Biochemist: The target is phosphopantetheine adenylyltransferase, and the binder is a 65-residue minibinder. Every structure and outcome we discuss is computed, not measured in an experiment.

Target sequence: MNIALFPGSFDPVTKAHVDIVKRSVALFDKVYIGIGVNSSKQSYLSIEKRQQMLRAVFETEPKIHIIAYEGLTVDFCRSIDANFMIRGIRTVSDFEYEKAIAQMNHALAPEIESIFIVSKPGYSSISSTIVREILRHNGDVSQFIPKEALAYL

Starting binder sequence: MRVLDVRDYDGKFTTTTIQEDNGDYIVLITVFDPDGRIRFILVFFFEPDETPDELLREFIEELQQ

Predicted starting complex, target first:
Amino acid sequence: MNIALFPGSFDPVTKAHVDIVKRSVALFDKVYIGIGVNSSKQSYLSIEKRQQMLRAVFETEPKIHIIAYEGLTVDFCRSIDANFMIRGIRTVSDFEYEKAIAQMNHALAPEIESIFIVSKPGYSSISSTIVREILRHNGDVSQFIPKEALAYL
Amino acid sequence: MRVLDVRDYDGKFTTTTIQEDNGDYIVLITVFDPDGRIRFILVFFFEPDETPDELLREFIEELQQ
């Protein structure tokens, strides 16, 4: 059984995240969307709200499972028997950052393979950081956020 | 699902082109460490009428450096 983890903060979930997740269901038998809890980092949305948004977005996807975790992502992968870790990449410059993290994860857990899904150009400008900036200025984020998730903002 | 092409780049990485049943293409770049284990895999999705050359070529050039 090919089980993958898609880790992130999802603060909030964006249409770019949804594209990556939907592409991943063709590749794996089960995909966990893992919300990494980092006690040293301020979040915009509560963990409960982020989970609610993700569950609403993927309500009809039986392969998709929503969970929060603490600690090293490779340790969590092992705890759920996930041998694949999914990351989204938009550009070659994004890849350099993600490559360094993948090398470190490979050293810690060589049995866990990093899968980089390269996003289509239309999604390359969408990020949670930009969405949060728009929200702080009371702007409209509806074009960047899945419709099912907008009610939770 | 059908493998259309496999290319090897000096044992550092391979590219594999797969055609899905609906006519879409997947290109995998599998990157290896020096002892032959997979470090990571890049996945590109293309529609039947797309030419998979611009962004894919950019990543291949980056990996060849």

Step one changes F40→M on the binder's strand 4. F40 lies against the target's F95, K99, S114 and F116. How does methionine do there?

Structural biologist: It is a poorer predicted binder, so the starting design remains the template. M40 still reaches F95, K99 and F116 but loses S114. Methionine also gives up the aromatic ring, which probably suited a site containing two phenylalanines.

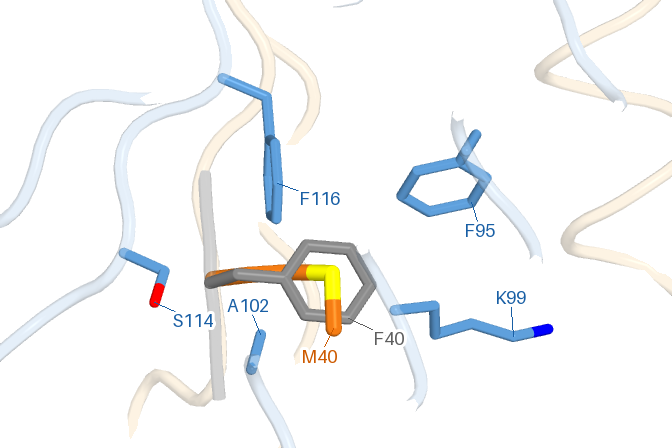
Close-up of F40→M with the target's F95, K99, A102, S114 and F116; the old side chain is gray, the new one orange and the target's residues blue. Throughout, dashed lines are the polar contacts of just the one model drawn; a bond that most other predictions lack is treated as absent in the text.

Biochemist: The next step is E20→R, on the binder's strand 2. E20 has no steady contact with the target. Does reversing its charge matter?

Structural biologist: The change is predicted to be beneficial, and R20 enters the template. The only new contact is a light one with the target's A26. That is too little to explain the gain, so the reason stays open.

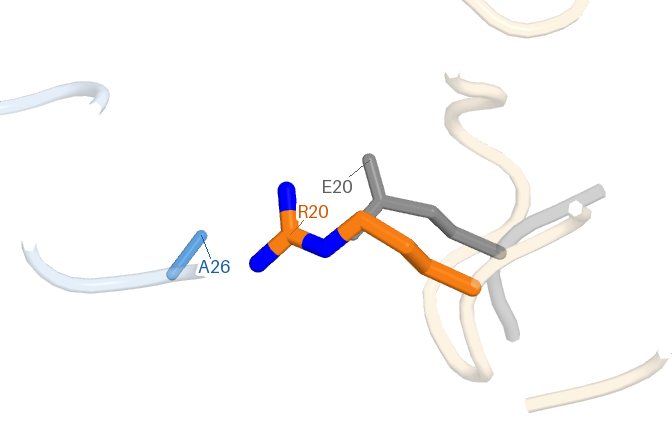
Close-up of E20→R with the target's A26.

Biochemist: Step three takes F44→R on strand 4. F44 rests against the target's V118. What happens when that side chain becomes charged?

Structural biologist: The result is a far poorer predicted binder, and the template keeps F44. The model finds no settled position for R44 against the target. The likely reason is polarity: a charged side chain is a bad replacement for a greasy one beside a valine.

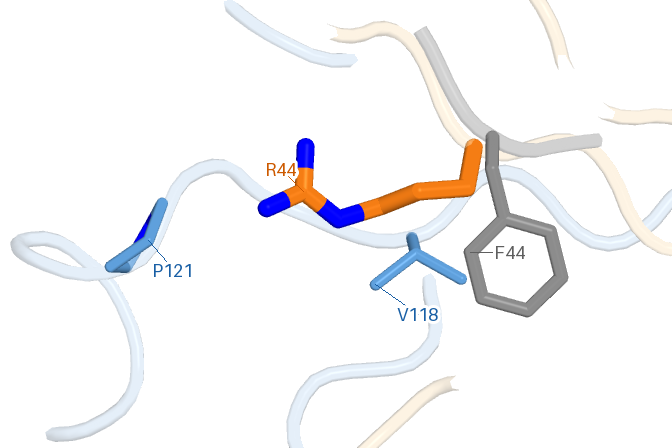
Close-up of F44→R with the target's V118 and P121.

Biochemist: Now two changes together, R37→E/F40→Y. R37 sits in a loop and lightly touches the target's H106, P110 and E111. F40 has the same four partners as before. Does the pair help?

Structural biologist: No, the pair is predicted to be deleterious, and the template is unchanged. Y40 keeps all of F40's partners, while E37 keeps only the light contacts with H106 and P110. The contacts don't clearly explain the drop, and this step can't say which change is responsible.

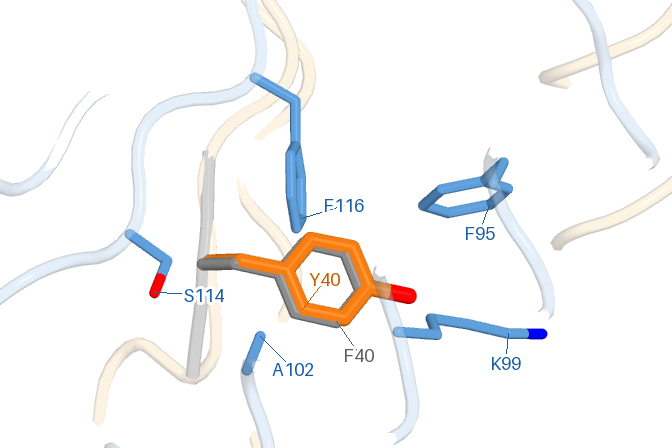
Close-up of F40→Y with the target's F95, K99, A102, S114 and F116.

Biochemist: Another pair follows, L42→I/E62→Y. L42, on strand 4, touches the target's F95 and F116. E62, on helix 1, lies against V92, with its negative charge close to that of the target's E96. What does the model say?

Structural biologist: Together they make a better predicted binder, and both join the template. I42 keeps L42's two partners. Y62 touches V92, F95 and E96 and hydrogen-bonds to K99, while the binder's L55 loses its contact with V118. Removing the like charge near E96 may help, but the step doesn't separate the two changes.

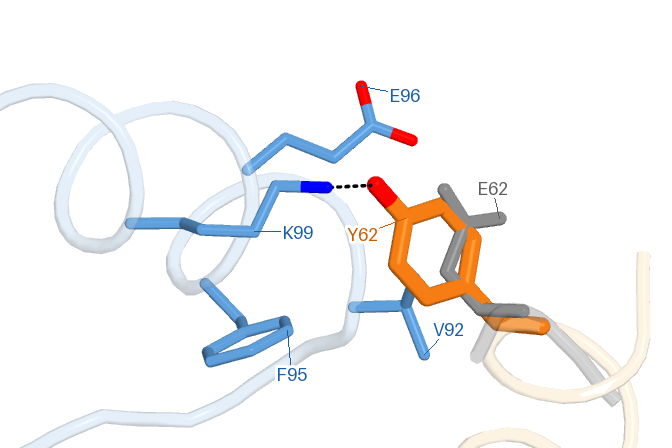
Close-up of E62→Y with the target's V92, F95, E96 and K99.

Biochemist: Step six is I38→R, in the loop leading into strand 4. I38 sits against the target's E113. Is an opposite charge worth having there?

Structural biologist: It is predicted to be neutral, so the template keeps I38. R38 does form a salt bridge with E113, and the binder's R39 gains a contact with Q103. However, the binder's D33 loses its hydrogen bond to the target's H106, which may offset the gain.

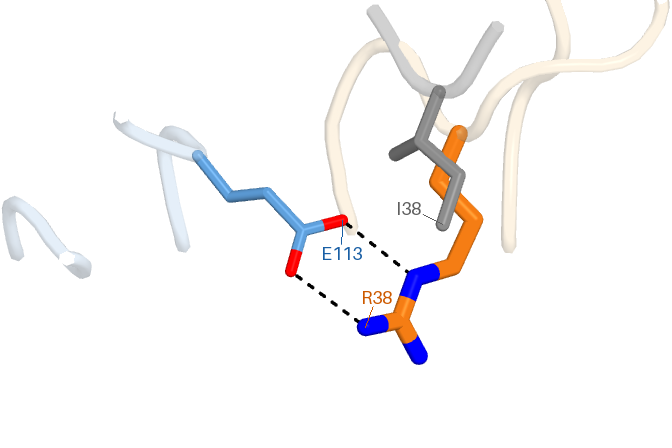
Close-up of I38→R with the target's E113.

Biochemist: Next comes F59→V on helix 1. F59 touches the target's I89, T91, V92 and F95. Can a smaller hydrophobic residue fill in?

Structural biologist: Not well: this is a poorer predicted binder, and F59 stays. V59 only grazes F95. The binder's L55 picks up T91 and V92, and R39 gains Q103, but Y62 loses V92. Valine is probably too short to replace what the phenylalanine covers.

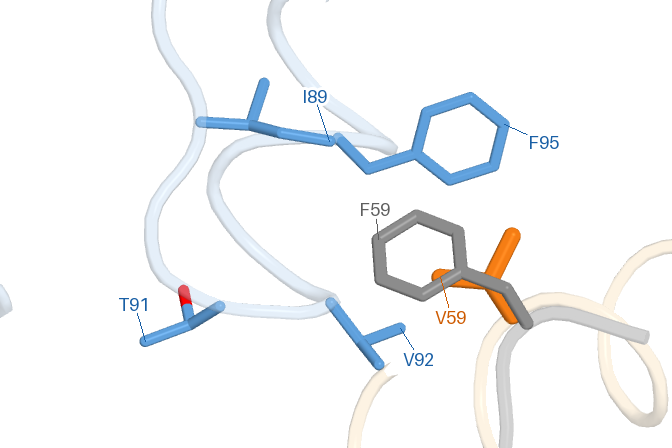
Close-up of F59→V with the target's I89, T91, V92 and F95.

Biochemist: Step eight combines I26→K/F44→R. I26, on strand 3, makes a slight contact with the target's L27, and F44 still rests against V118. Does arginine fare differently at 44 in this company?

Structural biologist: The pair is predicted to be strongly deleterious, and neither change is kept. This time R44 does find a position, touching V118 and P121. K26 makes a firmer contact with L27, and F59 gains V118, but the binder's V43 loses L27. The result agrees with the earlier test of R44 alone, where charge next to V118 also looked costly, though I26→K could add to the harm.

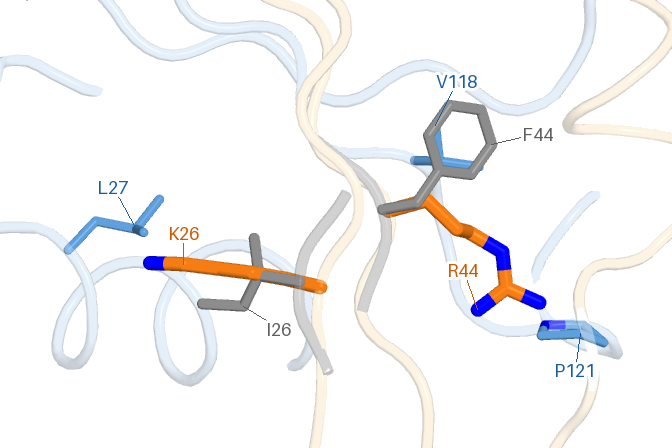
Close-up of F44→R and I26→K with the target's L27, V118 and P121.

Biochemist: Now Y62→R, on helix 1. In the template, Y62 touches the target's V92, F95 and E96 and hydrogen-bonds to K99. Arginine could pair with E96, so is that a fair trade?

Structural biologist: It is a far poorer predicted binder, and Y62 stays. R62 does form the salt bridge with E96 and still touches V92, and the binder's E58 gains V92 as well. What goes is the contact with F95 and the hydrogen bond to K99. One salt bridge probably doesn't repay the loss of an aromatic side chain here.

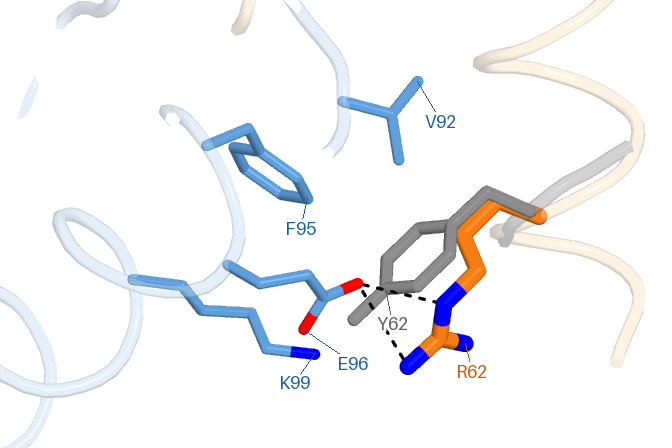
Close-up of Y62→R with the target's V92, F95, E96 and K99.

Biochemist: Step ten returns to helix 1 with F59→Y. F59 has the same four partners: I89, T91, V92 and F95. What does adding a hydroxyl do?

Structural biologist: The change is predicted to be neutral, and the template keeps phenylalanine. Y59 holds all four contacts, and its side chain adds hydrogen bonds to the target's backbone at R90 and T91. Those bonds may do little more than pay for placing a polar group at the interface.

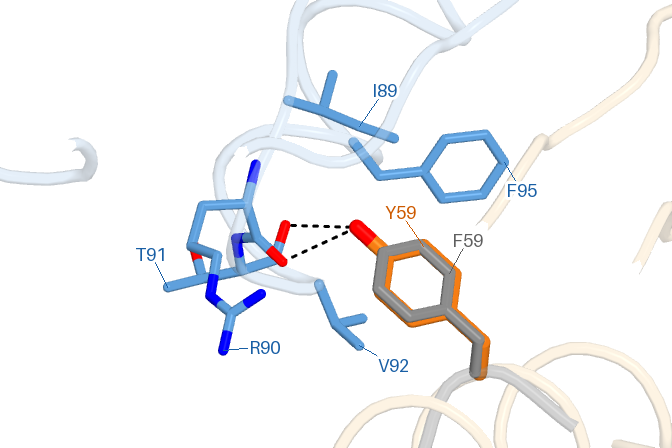
Close-up of F59→Y with the target's I89, R90, T91, V92 and F95.

Biochemist: Then E58→Q, one position earlier on the helix. E58 has only a slight contact with the target's V92. Does its charge count?

Structural biologist: Apparently not. The prediction is level with the template, which stays as it is. Q58 makes the same slight contact with V92, and a residue touching so little probably has little influence.

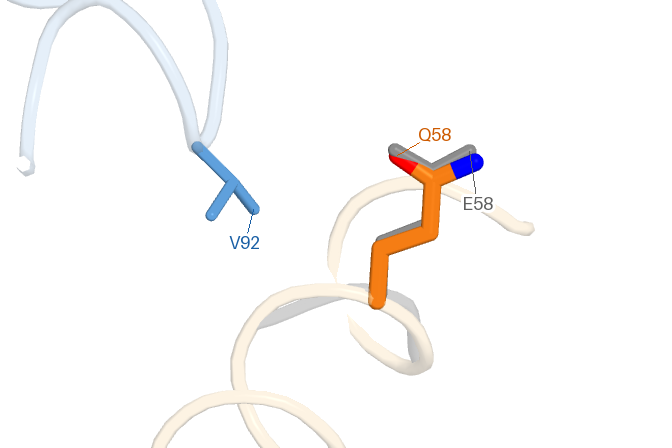
Close-up of E58→Q with the target's V92.

Biochemist: Step twelve is I38→T. I38 lies against the target's E113, as before. How does a smaller, more polar residue compare?

Structural biologist: It is about as good a predicted binder as the template, which keeps I38. T38 still rests against E113. Since that one contact survives, the similar result is unsurprising.

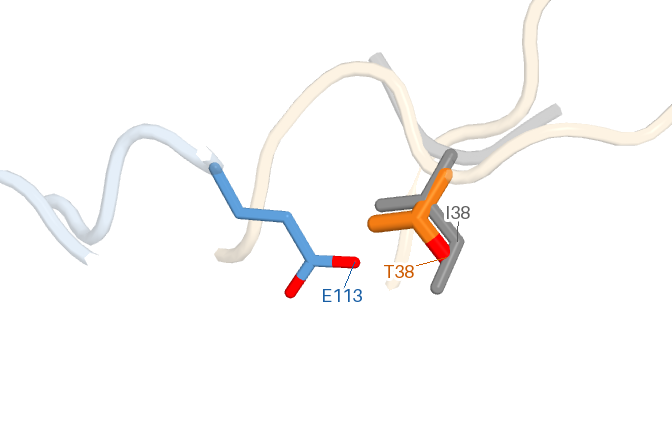
Close-up of I38→T with the target's E113.

Biochemist: Next is V43→F, on strand 4. V43's side chain touches the target's L27, and its backbone hydrogen-bonds with F116 and V118. Would a larger side chain gain more?

Structural biologist: It gains contacts, yet it is a poorer predicted binder, so V43 stays. F43 keeps L27 and the backbone bonds and adds I115 and I117. Elsewhere, D33 loses its hydrogen bond to H106 and I38 loses E113. The extra bulk may disturb the fit around it.

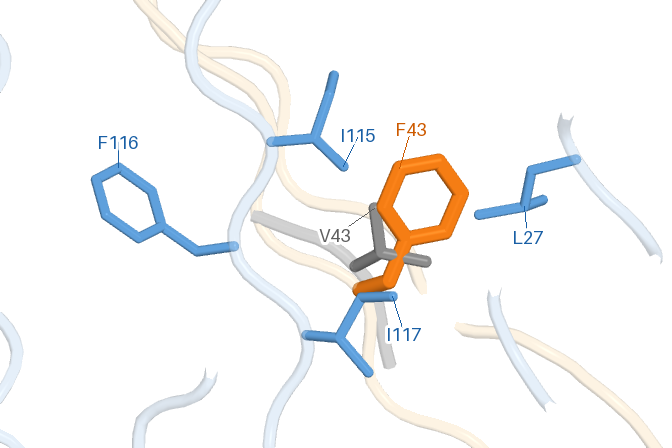
Close-up of V43→F with the target's L27, I115, F116 and I117.

Biochemist: Step fourteen pairs F40→K/E58→I. F40 touches the target's F95, K99, S114 and F116, and E58 only skims V92. What is the verdict?

Structural biologist: The pair is a far poorer predicted binder, and the template is unchanged. K40 loses S114, and I58 touches no more than E58 did. Y62 gains a hydrogen bond to E96, but D33 loses H106 and I38 loses E113. A likely problem is K40's positive charge near the target's K99, although the effect of I58 isn't isolated.

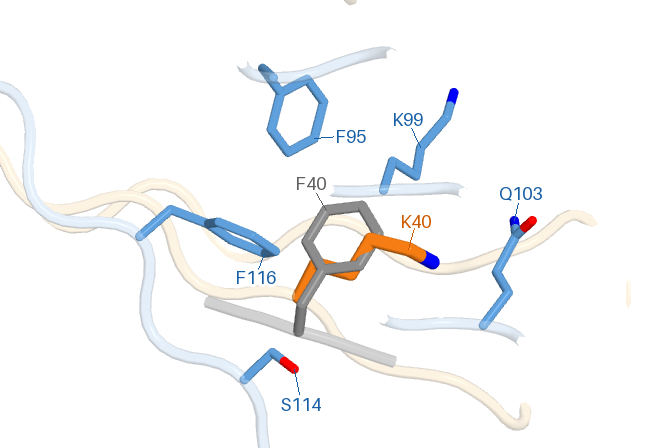
Close-up of F40→K with the target's F95, K99, Q103, S114 and F116.

Biochemist: Now R39→E, at the start of strand 4. In the template, R39 has light contacts with the target's K99, Q103 and H106. What does reversing the charge do?

Structural biologist: It is predicted to be beneficial, and E39 enters the template. E39 sits more firmly against Q103 and H106. Taking a positive charge away from the neighborhood of K99 is a plausible reason.

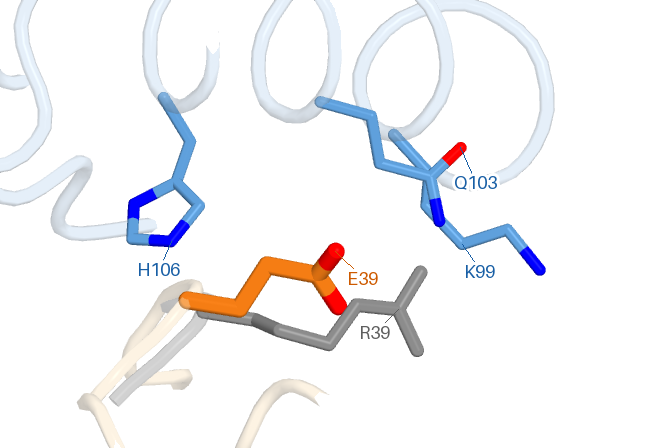
Close-up of R39→E with the target's K99, Q103 and H106.

Biochemist: Step sixteen tries F59→I. The phenylalanine still touches I89, T91, V92 and F95. Is isoleucine large enough?

Structural biologist: It seems so: the change is predicted to be neutral, and the template keeps F59. I59 itself touches only F95, but L55 gains T91 and V92, and F40 gains A102, while Y62 loses V92. Isoleucine is larger than valine, which may be why it keeps a firm contact with F95 where valine didn't.

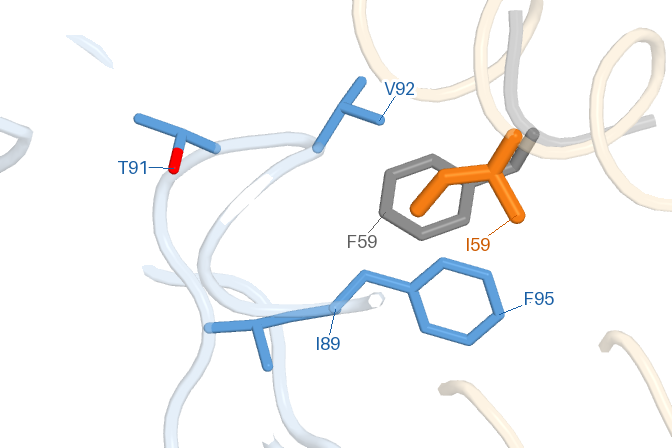
Close-up of F59→I with the target's I89, T91, V92 and F95.

Biochemist: I38→T comes up again, now with E39 next door. I38 still lies against the target's E113. Does the new neighbor alter the answer?

Structural biologist: No, the prediction again matches the template, and I38 stays. T38 keeps its contact with E113, and the binder's E50 gains a salt bridge with K120. That extra pairing brings no visible benefit, and the contacts don't show why.

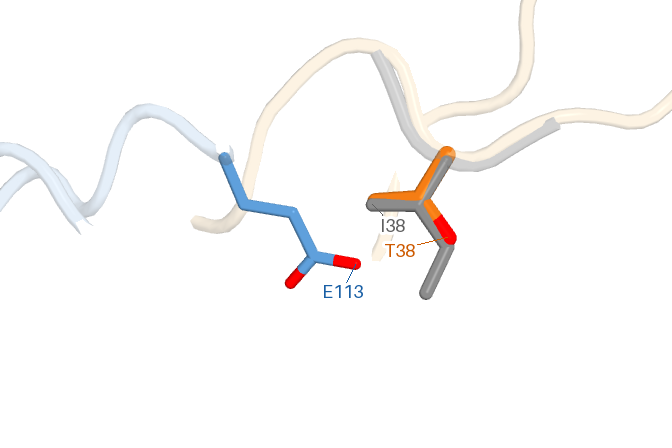
Close-up of I38→T with the target's E113.

Biochemist: Step eighteen joins L28→I/E39→R. L28, on strand 3, has no steady contact with the target, while E39 rests against Q103 and H106. What happens when arginine returns to 39?

Structural biologist: The pair is a poorer predicted binder, so the template keeps L28 and E39. R39 only brushes Q103, and D33 loses its hydrogen bond to H106. This fits the earlier preference for glutamate at 39, though L28→I may contribute.

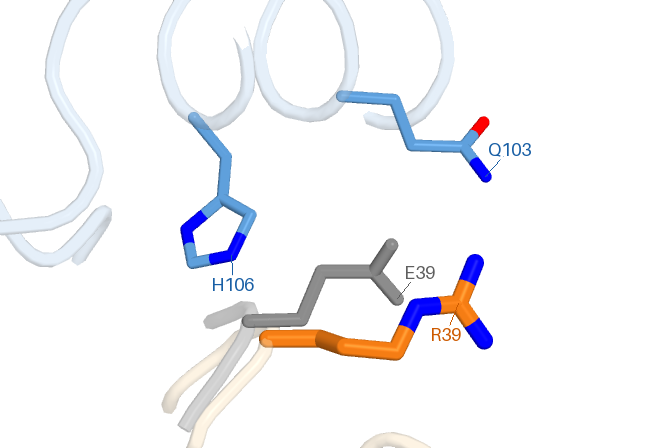
Close-up of E39→R with the target's Q103 and H106.

Biochemist: Which design is the overall best, then?

Structural biologist: The template set by R39→E. It carries E20→R, L42→I, E62→Y and R39→E, and it is a far better predicted binder than the starting design.

Final binder sequence: MRVLDVRDYDGKFTTTTIQRDNGDYIVLITVFDPDGRIEFIIVFFFEPDETPDELLREFIEYLQQ

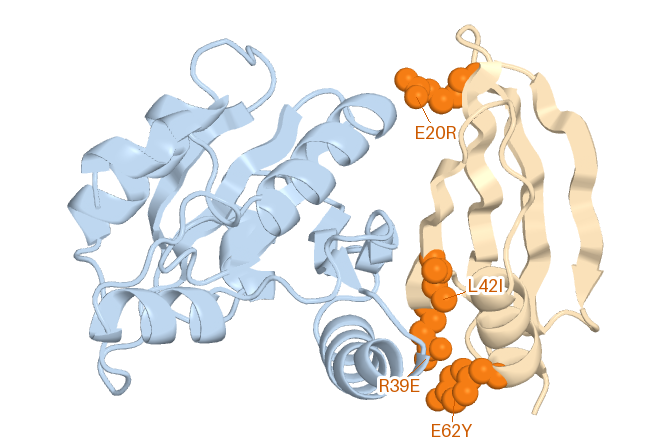
The whole final complex, with the target in pale blue, the binder in pale orange and the side chains that differ from the start as orange spheres.

Biochemist: What does this target want from a binder?

Structural biologist: The predictions favor a strand and a helix working together. On strand 4, the backbones of I41 and V43 pair with the target's S114, F116 and V118. Position 40 favors phenylalanine: methionine alone is poorer, and tyrosine and lysine fail only in pairs, so their own effects are less certain. Position 44 needs a hydrophobic side chain against V118, and arginine there should be avoided. Position 43 favors compact valine over phenylalanine, even though the larger residue makes more contacts.

Biochemist: And the helix?

Structural biologist: Position 59 wants a good-sized hydrophobic or aromatic residue. Phenylalanine, tyrosine and isoleucine are predicted to be about equal, while valine falls short. Position 62 favors tyrosine, which meets V92, F95, E96 and K99. Arginine is much poorer there, and the gain over glutamate came alongside L42→I.

Biochemist: Where does charge matter, and where is there freedom?

Structural biologist: Position 39 favors glutamate over arginine, near K99, Q103 and H106. Position 20 favors arginine over glutamate, for reasons the contacts don't reveal. Position 38 accepts isoleucine, threonine or arginine, and position 58 accepts glutamine as readily as glutamate. The broader caution is that a new salt bridge or a longer list of contacts doesn't guarantee a better prediction: R62, R38 and F43 each gain something, and none improves on the template.